User: What chemical problem does this site on the Myxococcaceae SUKH-3 domain containing protein pose for a minibinder?

Target: MGKLSEVARARLVSAGWKPGRDVHEQVVVWRDALKAQGGFEIFPAAERVLSEFGGLDIKQGGPGITARRQSFVLDPIVGIRDRDFLRRYEKFLGVELYPIGRTFEDDMLLVVASDGRVFGVTEGVYLIGIGIVDAMDALLVGRMSKFLGGAPGA

Starting binder: SIEELLRRLAEEDEELARLVEEAARRLIEGNGDPEALAIFRRAKEAVRERSERNPVVLPLAFAVLHQARMRLKAQRGR

This is the structural model for those sequences.
Amino acid sequence: MGKLSEVARARLVSAGWKPGRDVHEQVVVWRDALKAQGGFEIFPAAERVLSEFGGLDIKQGGPGITARRQSFVLDPIVGIRDRDFLRRYEKFLGVELYPIGRTFEDDMLLVVASDGRVFGVTEGVYLIGIGIVDAMDALLVGRMSKFLGGAPGA
Amino acid sequence: SIEELLRRLAEEDEELARLVEEAARRLIEGNGDPEALAIFRRAKEAVRERSERNPVVLPLAFAVLHQARMRLKAQRGR
């Protein structure tokens, strides 16, 4: 698992995160809505991510380490209509995916896989981090994501 | 090539091909300014809508849009 750098940790704290953060009541609301309206079944990796980081809204900009630091939000509702769209990417990646938010400059849907990896999905597929801590660090410090391929066919 | 992708897309949906080509052009010419990004997002939405009835348009159109994003990143440097 990746480590959260001091800079990224400070930025998370400024956005309302603290160690032990648990918005489980909100996660229940999201789970039920995404199931009923979106057709998504939540899995443990998504529960953990959303419990700790759900609801955070990161406003930032400018150059980062290897990429620009873009604003992002952790709100699974942004992907509630994307069930069928994501099936293509699930087949391509070989894992189940659950929406967790979006980025604003690259306009990617942020998703977590059942194995804990975090991807950005847009006109292509990008690995953001090997786990949520790695992914949060990358987004907060501006580390380039790894391109995995173009949009998969049906 | 982008030209070949657009030609193949136009064989499936000529109106969508024109929209996608314009969105890609506007992204590059506007250097990713907010208006260009909004047009780009609307094009992606149109592609997704059209792909519900004609699935082959999604990988074709998104390949064009992906190349535009890569050109934008290159012209911004880094």

Advisor: It mixes charge with exposed nonpolar surface. The target's acidic E105, D106, D107 and E123 share the site with aromatic F85 and F147 and basic R68 and R88, all facing the binder's third and fourth helices. Structures and outcomes here are computed, with each mutation's effect inferred from a predicted interface rather than measured.

User: What do K44G and L58Y do to the binder?

Advisor: They are predicted to weaken binding greatly. K44 forms salt bridges with target D107 and E123, which glycine cannot, while L58 rests against target F85 and R88. The candidate has no reliable placement, and either mutation could be responsible.

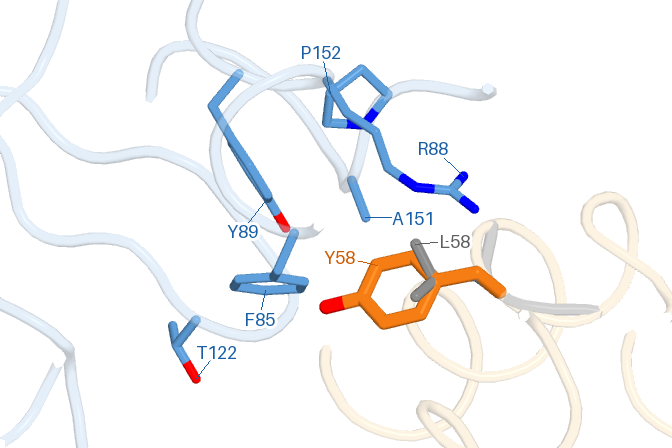
L58Y overlaid on the earlier pose near F85 and R88, with the old side chain gray, the new orange and target residues blue. Throughout, dashed lines are the polar contacts of just the one model drawn; the text counts only contacts that most of the models share.

User: And K44Q with R69L?

Advisor: This pair is computed to be strongly unfavorable, leaving the pose uncertain. Both remove positive charges, including R69's pairing with target D106 and E123, so the acidic patch probably loses needed partners.

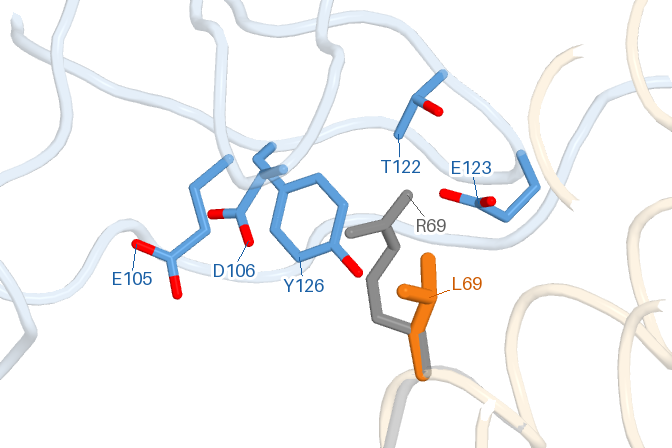
R69L overlaid on the earlier pose near target D106 and E123.

User: What about L65K?

Advisor: It is predicted to weaken binding. Leucine lies against target E123, and lysine adds a salt bridge there. However, the binder shifts and K44 loses its hydrogen bond to the target's D107 backbone, which may outweigh the gain.

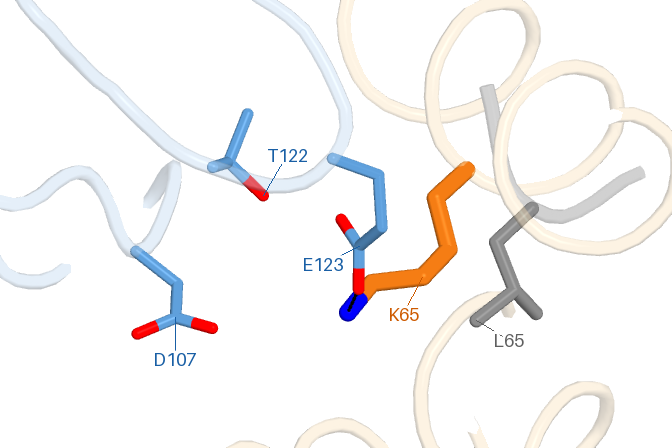
L65K beside target D107, T122 and E123.

User: How do P55Y and L58A fare?

Advisor: The computed effect is very unfavorable, with no dependable pose. P55 only grazes target R88 and A154, while alanine shortens the side chain covering target F85. Lost packing or added bulk could explain it.

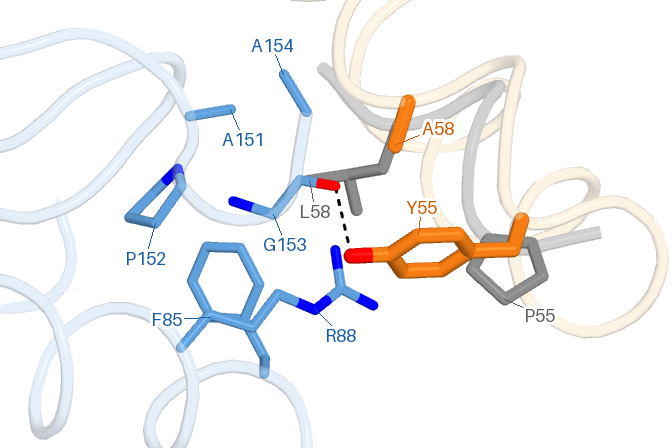
P55Y and L58A near target F85, R88 and A154.

User: What happens with F40Y and F62M?

Advisor: Binding is predicted to weaken. Y40 adds hydrogen bonds to target T122 and E123, but M62 gives up phenylalanine's contacts with target F85, T122 and A151. The pose moves and L58 leaves F85 too, suggesting that lost packing outweighs the new bonds.

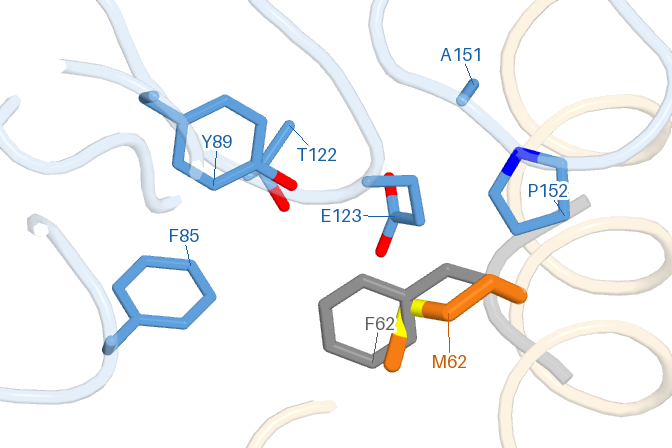
F62M near target F85, E123 and P152.

User: And L37R with H66R?

Advisor: Together they are predicted to strengthen binding, and this candidate becomes the working design. R66 retains histidine's packing against target E123 and F147 but drops its hydrogen bond to target Y126. R37, like leucine, only brushes target E105. Extra positive charge may suit this acidic surface, though neither mutation can be credited separately.

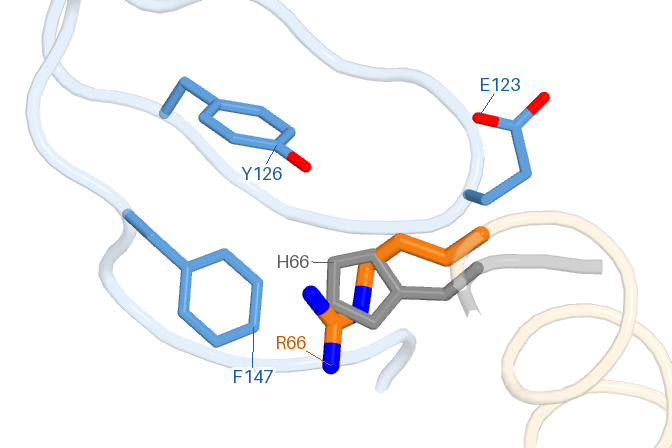
H66R beside target E123, Y126 and F147.

User: What does R69K do on that background?

Advisor: It is computed to be favorable and is carried forward. Lysine keeps the salt bridge to target E123 and trades the one to target D106 for a hydrogen bond to that residue's backbone. Binder S51 also gains hydrogen bonding to target R88, so the shorter cation may seat the helices better.

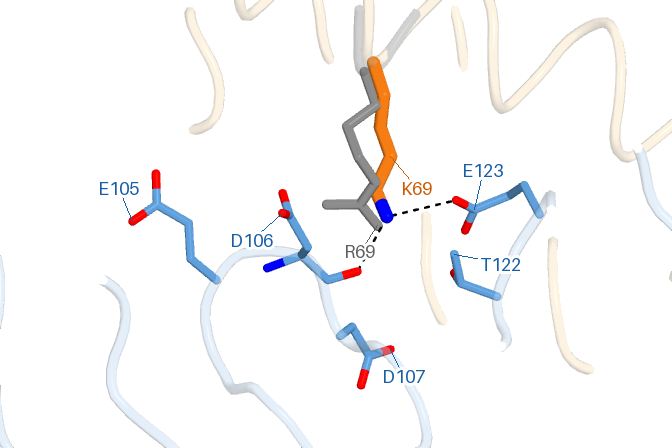
R69K near target D106 and E123.

User: How about K44E and F62L?

Advisor: The prediction is much weaker binding, without a trustworthy pose. Glutamate likely repels target D107 and E123, which lysine attracts, and leucine removes the aromatic ring lying against target F85.

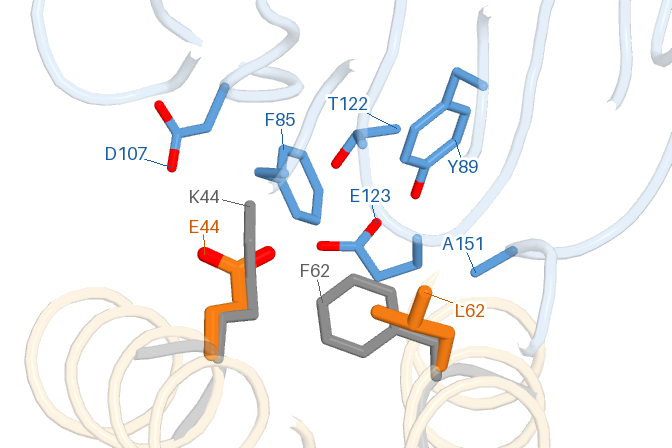
K44E and F62L overlaid on the earlier pose near target F85, D107 and E123.

User: And P59T with R66M?

Advisor: They are computed to be highly unfavorable. T59 swaps proline's contact with target G153 for a hydrogen bond to target R88, while binder S51 loses its bonding to R88. M66 still touches target F147 but has no charge. Either change could matter.

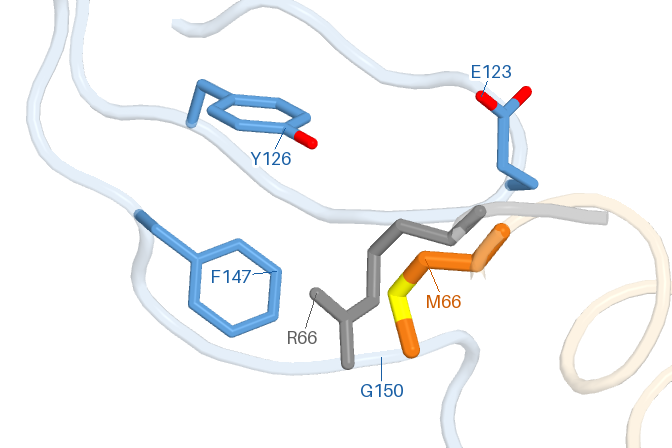
R66M near target E123, F147 and G150.

User: What about F62Q and L65M?

Advisor: Predicted binding weakens sharply, and the placement is unresolved. L65 now hardly reaches target E123, so suspicion falls on polar glutamine replacing the ring against target F85 and A151, though the effects are not separated.

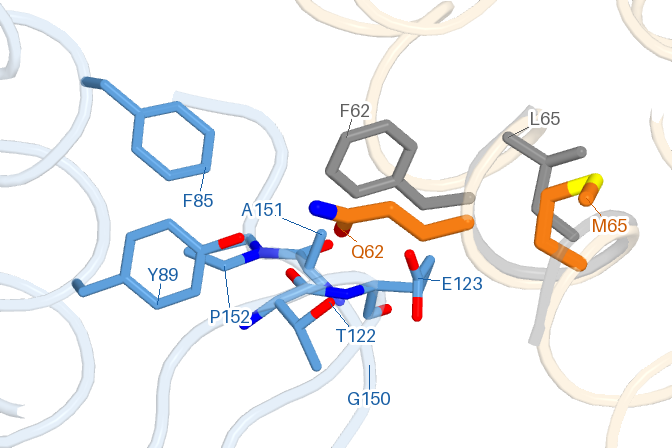
F62Q and L65M overlaid on the earlier pose near target F85, E123 and A151.

User: How do R66I and K69S compare?

Advisor: This candidate is computed to be far less favorable than the working design. I66 still packs against target F147, but S69 offers a hydrogen bond to target E123 in place of a salt bridge and loses target D106. New salt bridges from binder R37 apparently cannot offset removing these charges.

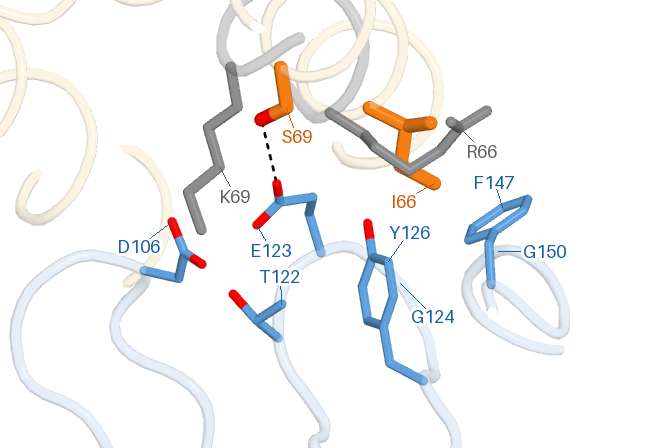
R66I and K69S near target D106, E123 and F147.

User: What does R48S do?

Advisor: It is predicted to weaken binding. Arginine pairs with target D82 and lies against target F85. Serine only skims F85, suggesting that this position needs reach and charge.

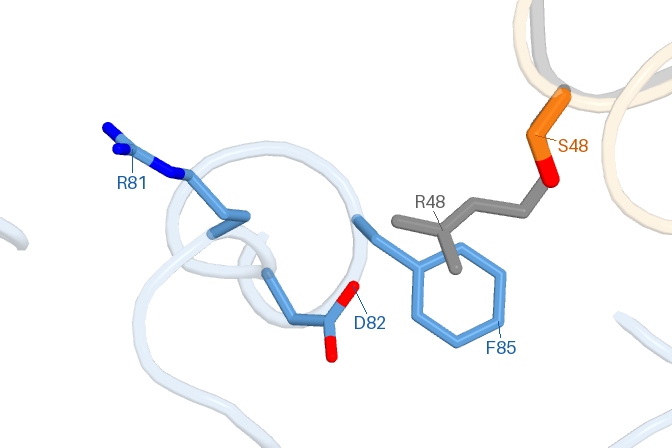
R48S beside target R81, D82 and F85.

User: And R66G?

Advisor: A large weakening is predicted. Glycine abandons target F147, and binder F40 and K44 lose their packing on target E123. Its flexibility may also destabilize the helix.

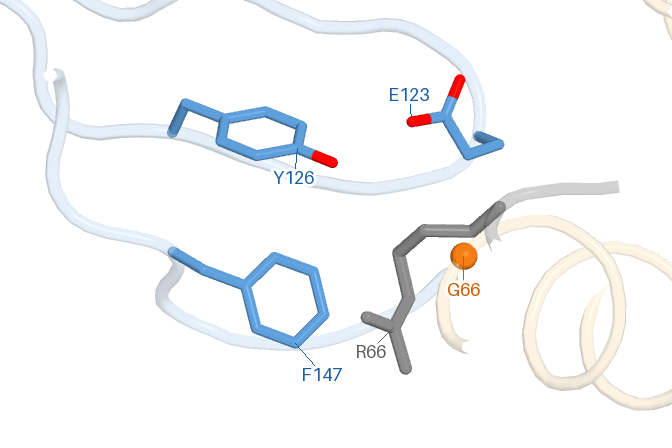
R66G near target E123, Y126 and F147.

User: What about R66M alone?

Advisor: It is computed to be unfavorable, though less so than glycine. Methionine covers target F147, E123 and G150, yet binder S51 loses its bonding to target R88. Packing seems to supply only part of arginine's value, with charge perhaps supplying the rest. The larger loss alongside P59T suggests that threonine carries its own cost.

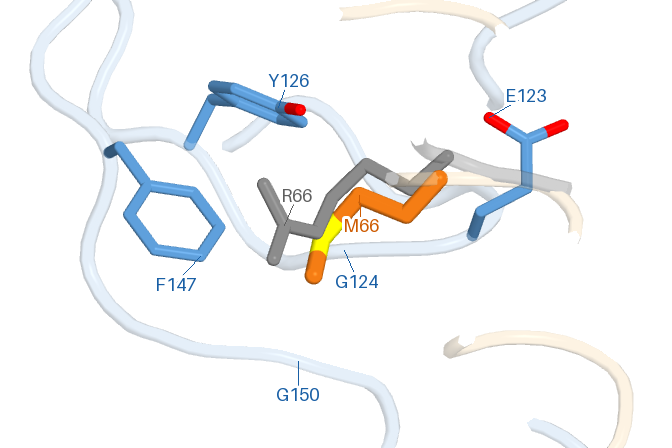
R66M beside target E123, F147 and G150.

User: How does P59G fare?

Advisor: Weaker binding is predicted. Proline sits against target G153, whereas glycine scarcely touches nearby A151 and A154. The ring probably provides both fit and rigidity early in the fourth helix.

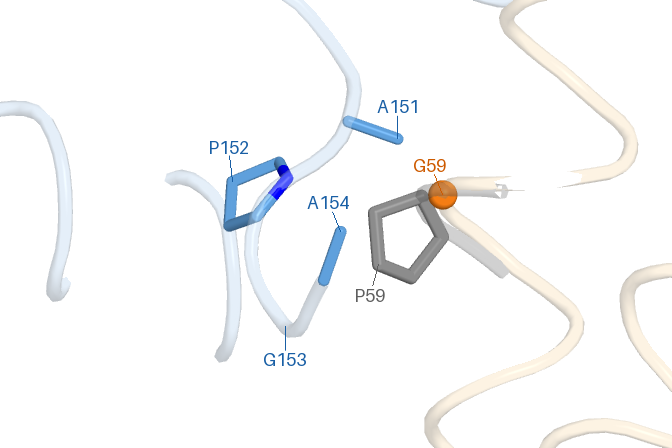
P59G beside target A151, G153 and A154.

User: And R37E?

Advisor: The reversal is computed to be unfavorable. In the working design, R37 hydrogen-bonds to the backbone of target E105. Glutamate makes no lasting contact, plausibly because the acidic loop repels it.

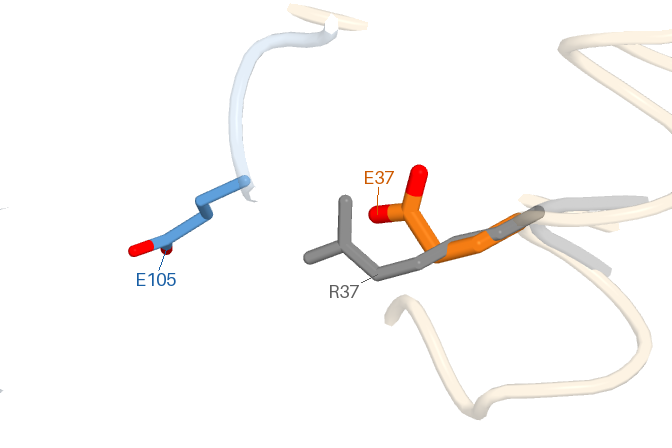
R37E near target E105.

User: What do A46R and R78Q do?

Advisor: They are predicted to strengthen binding, and both enter the working design. Q78 keeps arginine's contact with target R68 without putting like charges together. Position 46 has no persistent target contact either way. Relieved repulsion is a plausible cause, but neither mutation is tested alone.

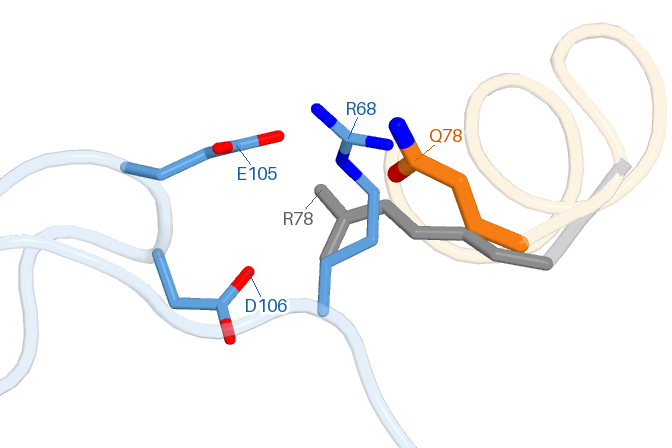
R78Q near target R68, E105 and D106.

User: And N31G?

Advisor: Predicted binding is essentially unchanged, so the working design keeps N31. Neither residue engages the target from this loop. A salt bridge appears between binder R76 and target E105 without evident benefit.

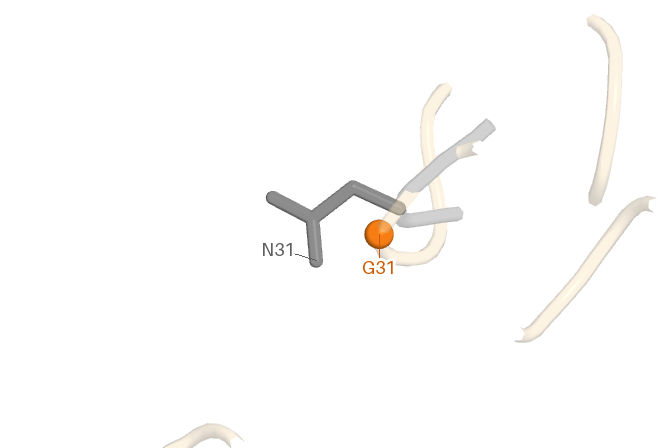
N31G, with no target residue close enough to draw.

User: Which design is best overall?

Advisor: The one carrying L37R, A46R, H66R, R69K and R78Q. It has a confidently modelled interface and is predicted to bind much more strongly than the start.

Its sequence: SIEELLRRLAEEDEELARLVEEAARRLIEGNGDPEARAIFRRAKERVRERSERNPVVLPLAFAVLRQAKMRLKAQRGQ

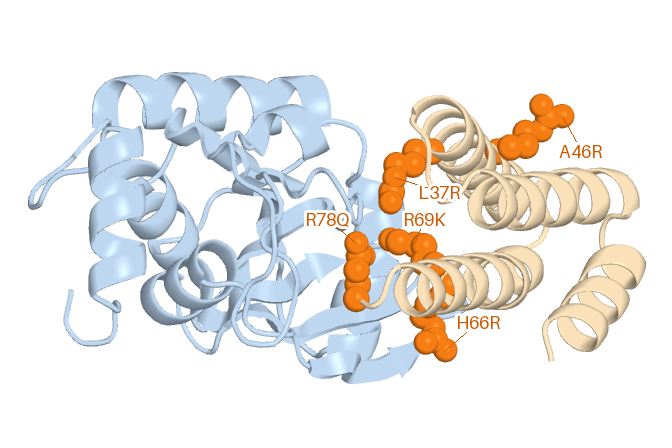
The final complex, with the target pale blue, the binder pale orange and side chains differing from the start as orange spheres.

User: What does this target want from a binder?

Advisor: The predictions favor long, positive side chains facing its acids: binder K44 at target D107 and E123, K69 at D106 and E123, R48 at D82, and R37 near E105. Binder position 66 does best with arginine, which combines charge with packing on target F147.

They also favor keeping binder L58 and aromatic F62 against target F85, and P59 against target G153. The evidence for K44, L58 and F62 comes only from paired mutations. Near target R68, neutral Q78 appears preferable to arginine, with the same caveat.

The changes to avoid are acids facing the acidic loop, shrinking binder positions 48, 59 or 66 to serine or glycine, and new polar contacts that come with a shifted pose, as with lysine at 65.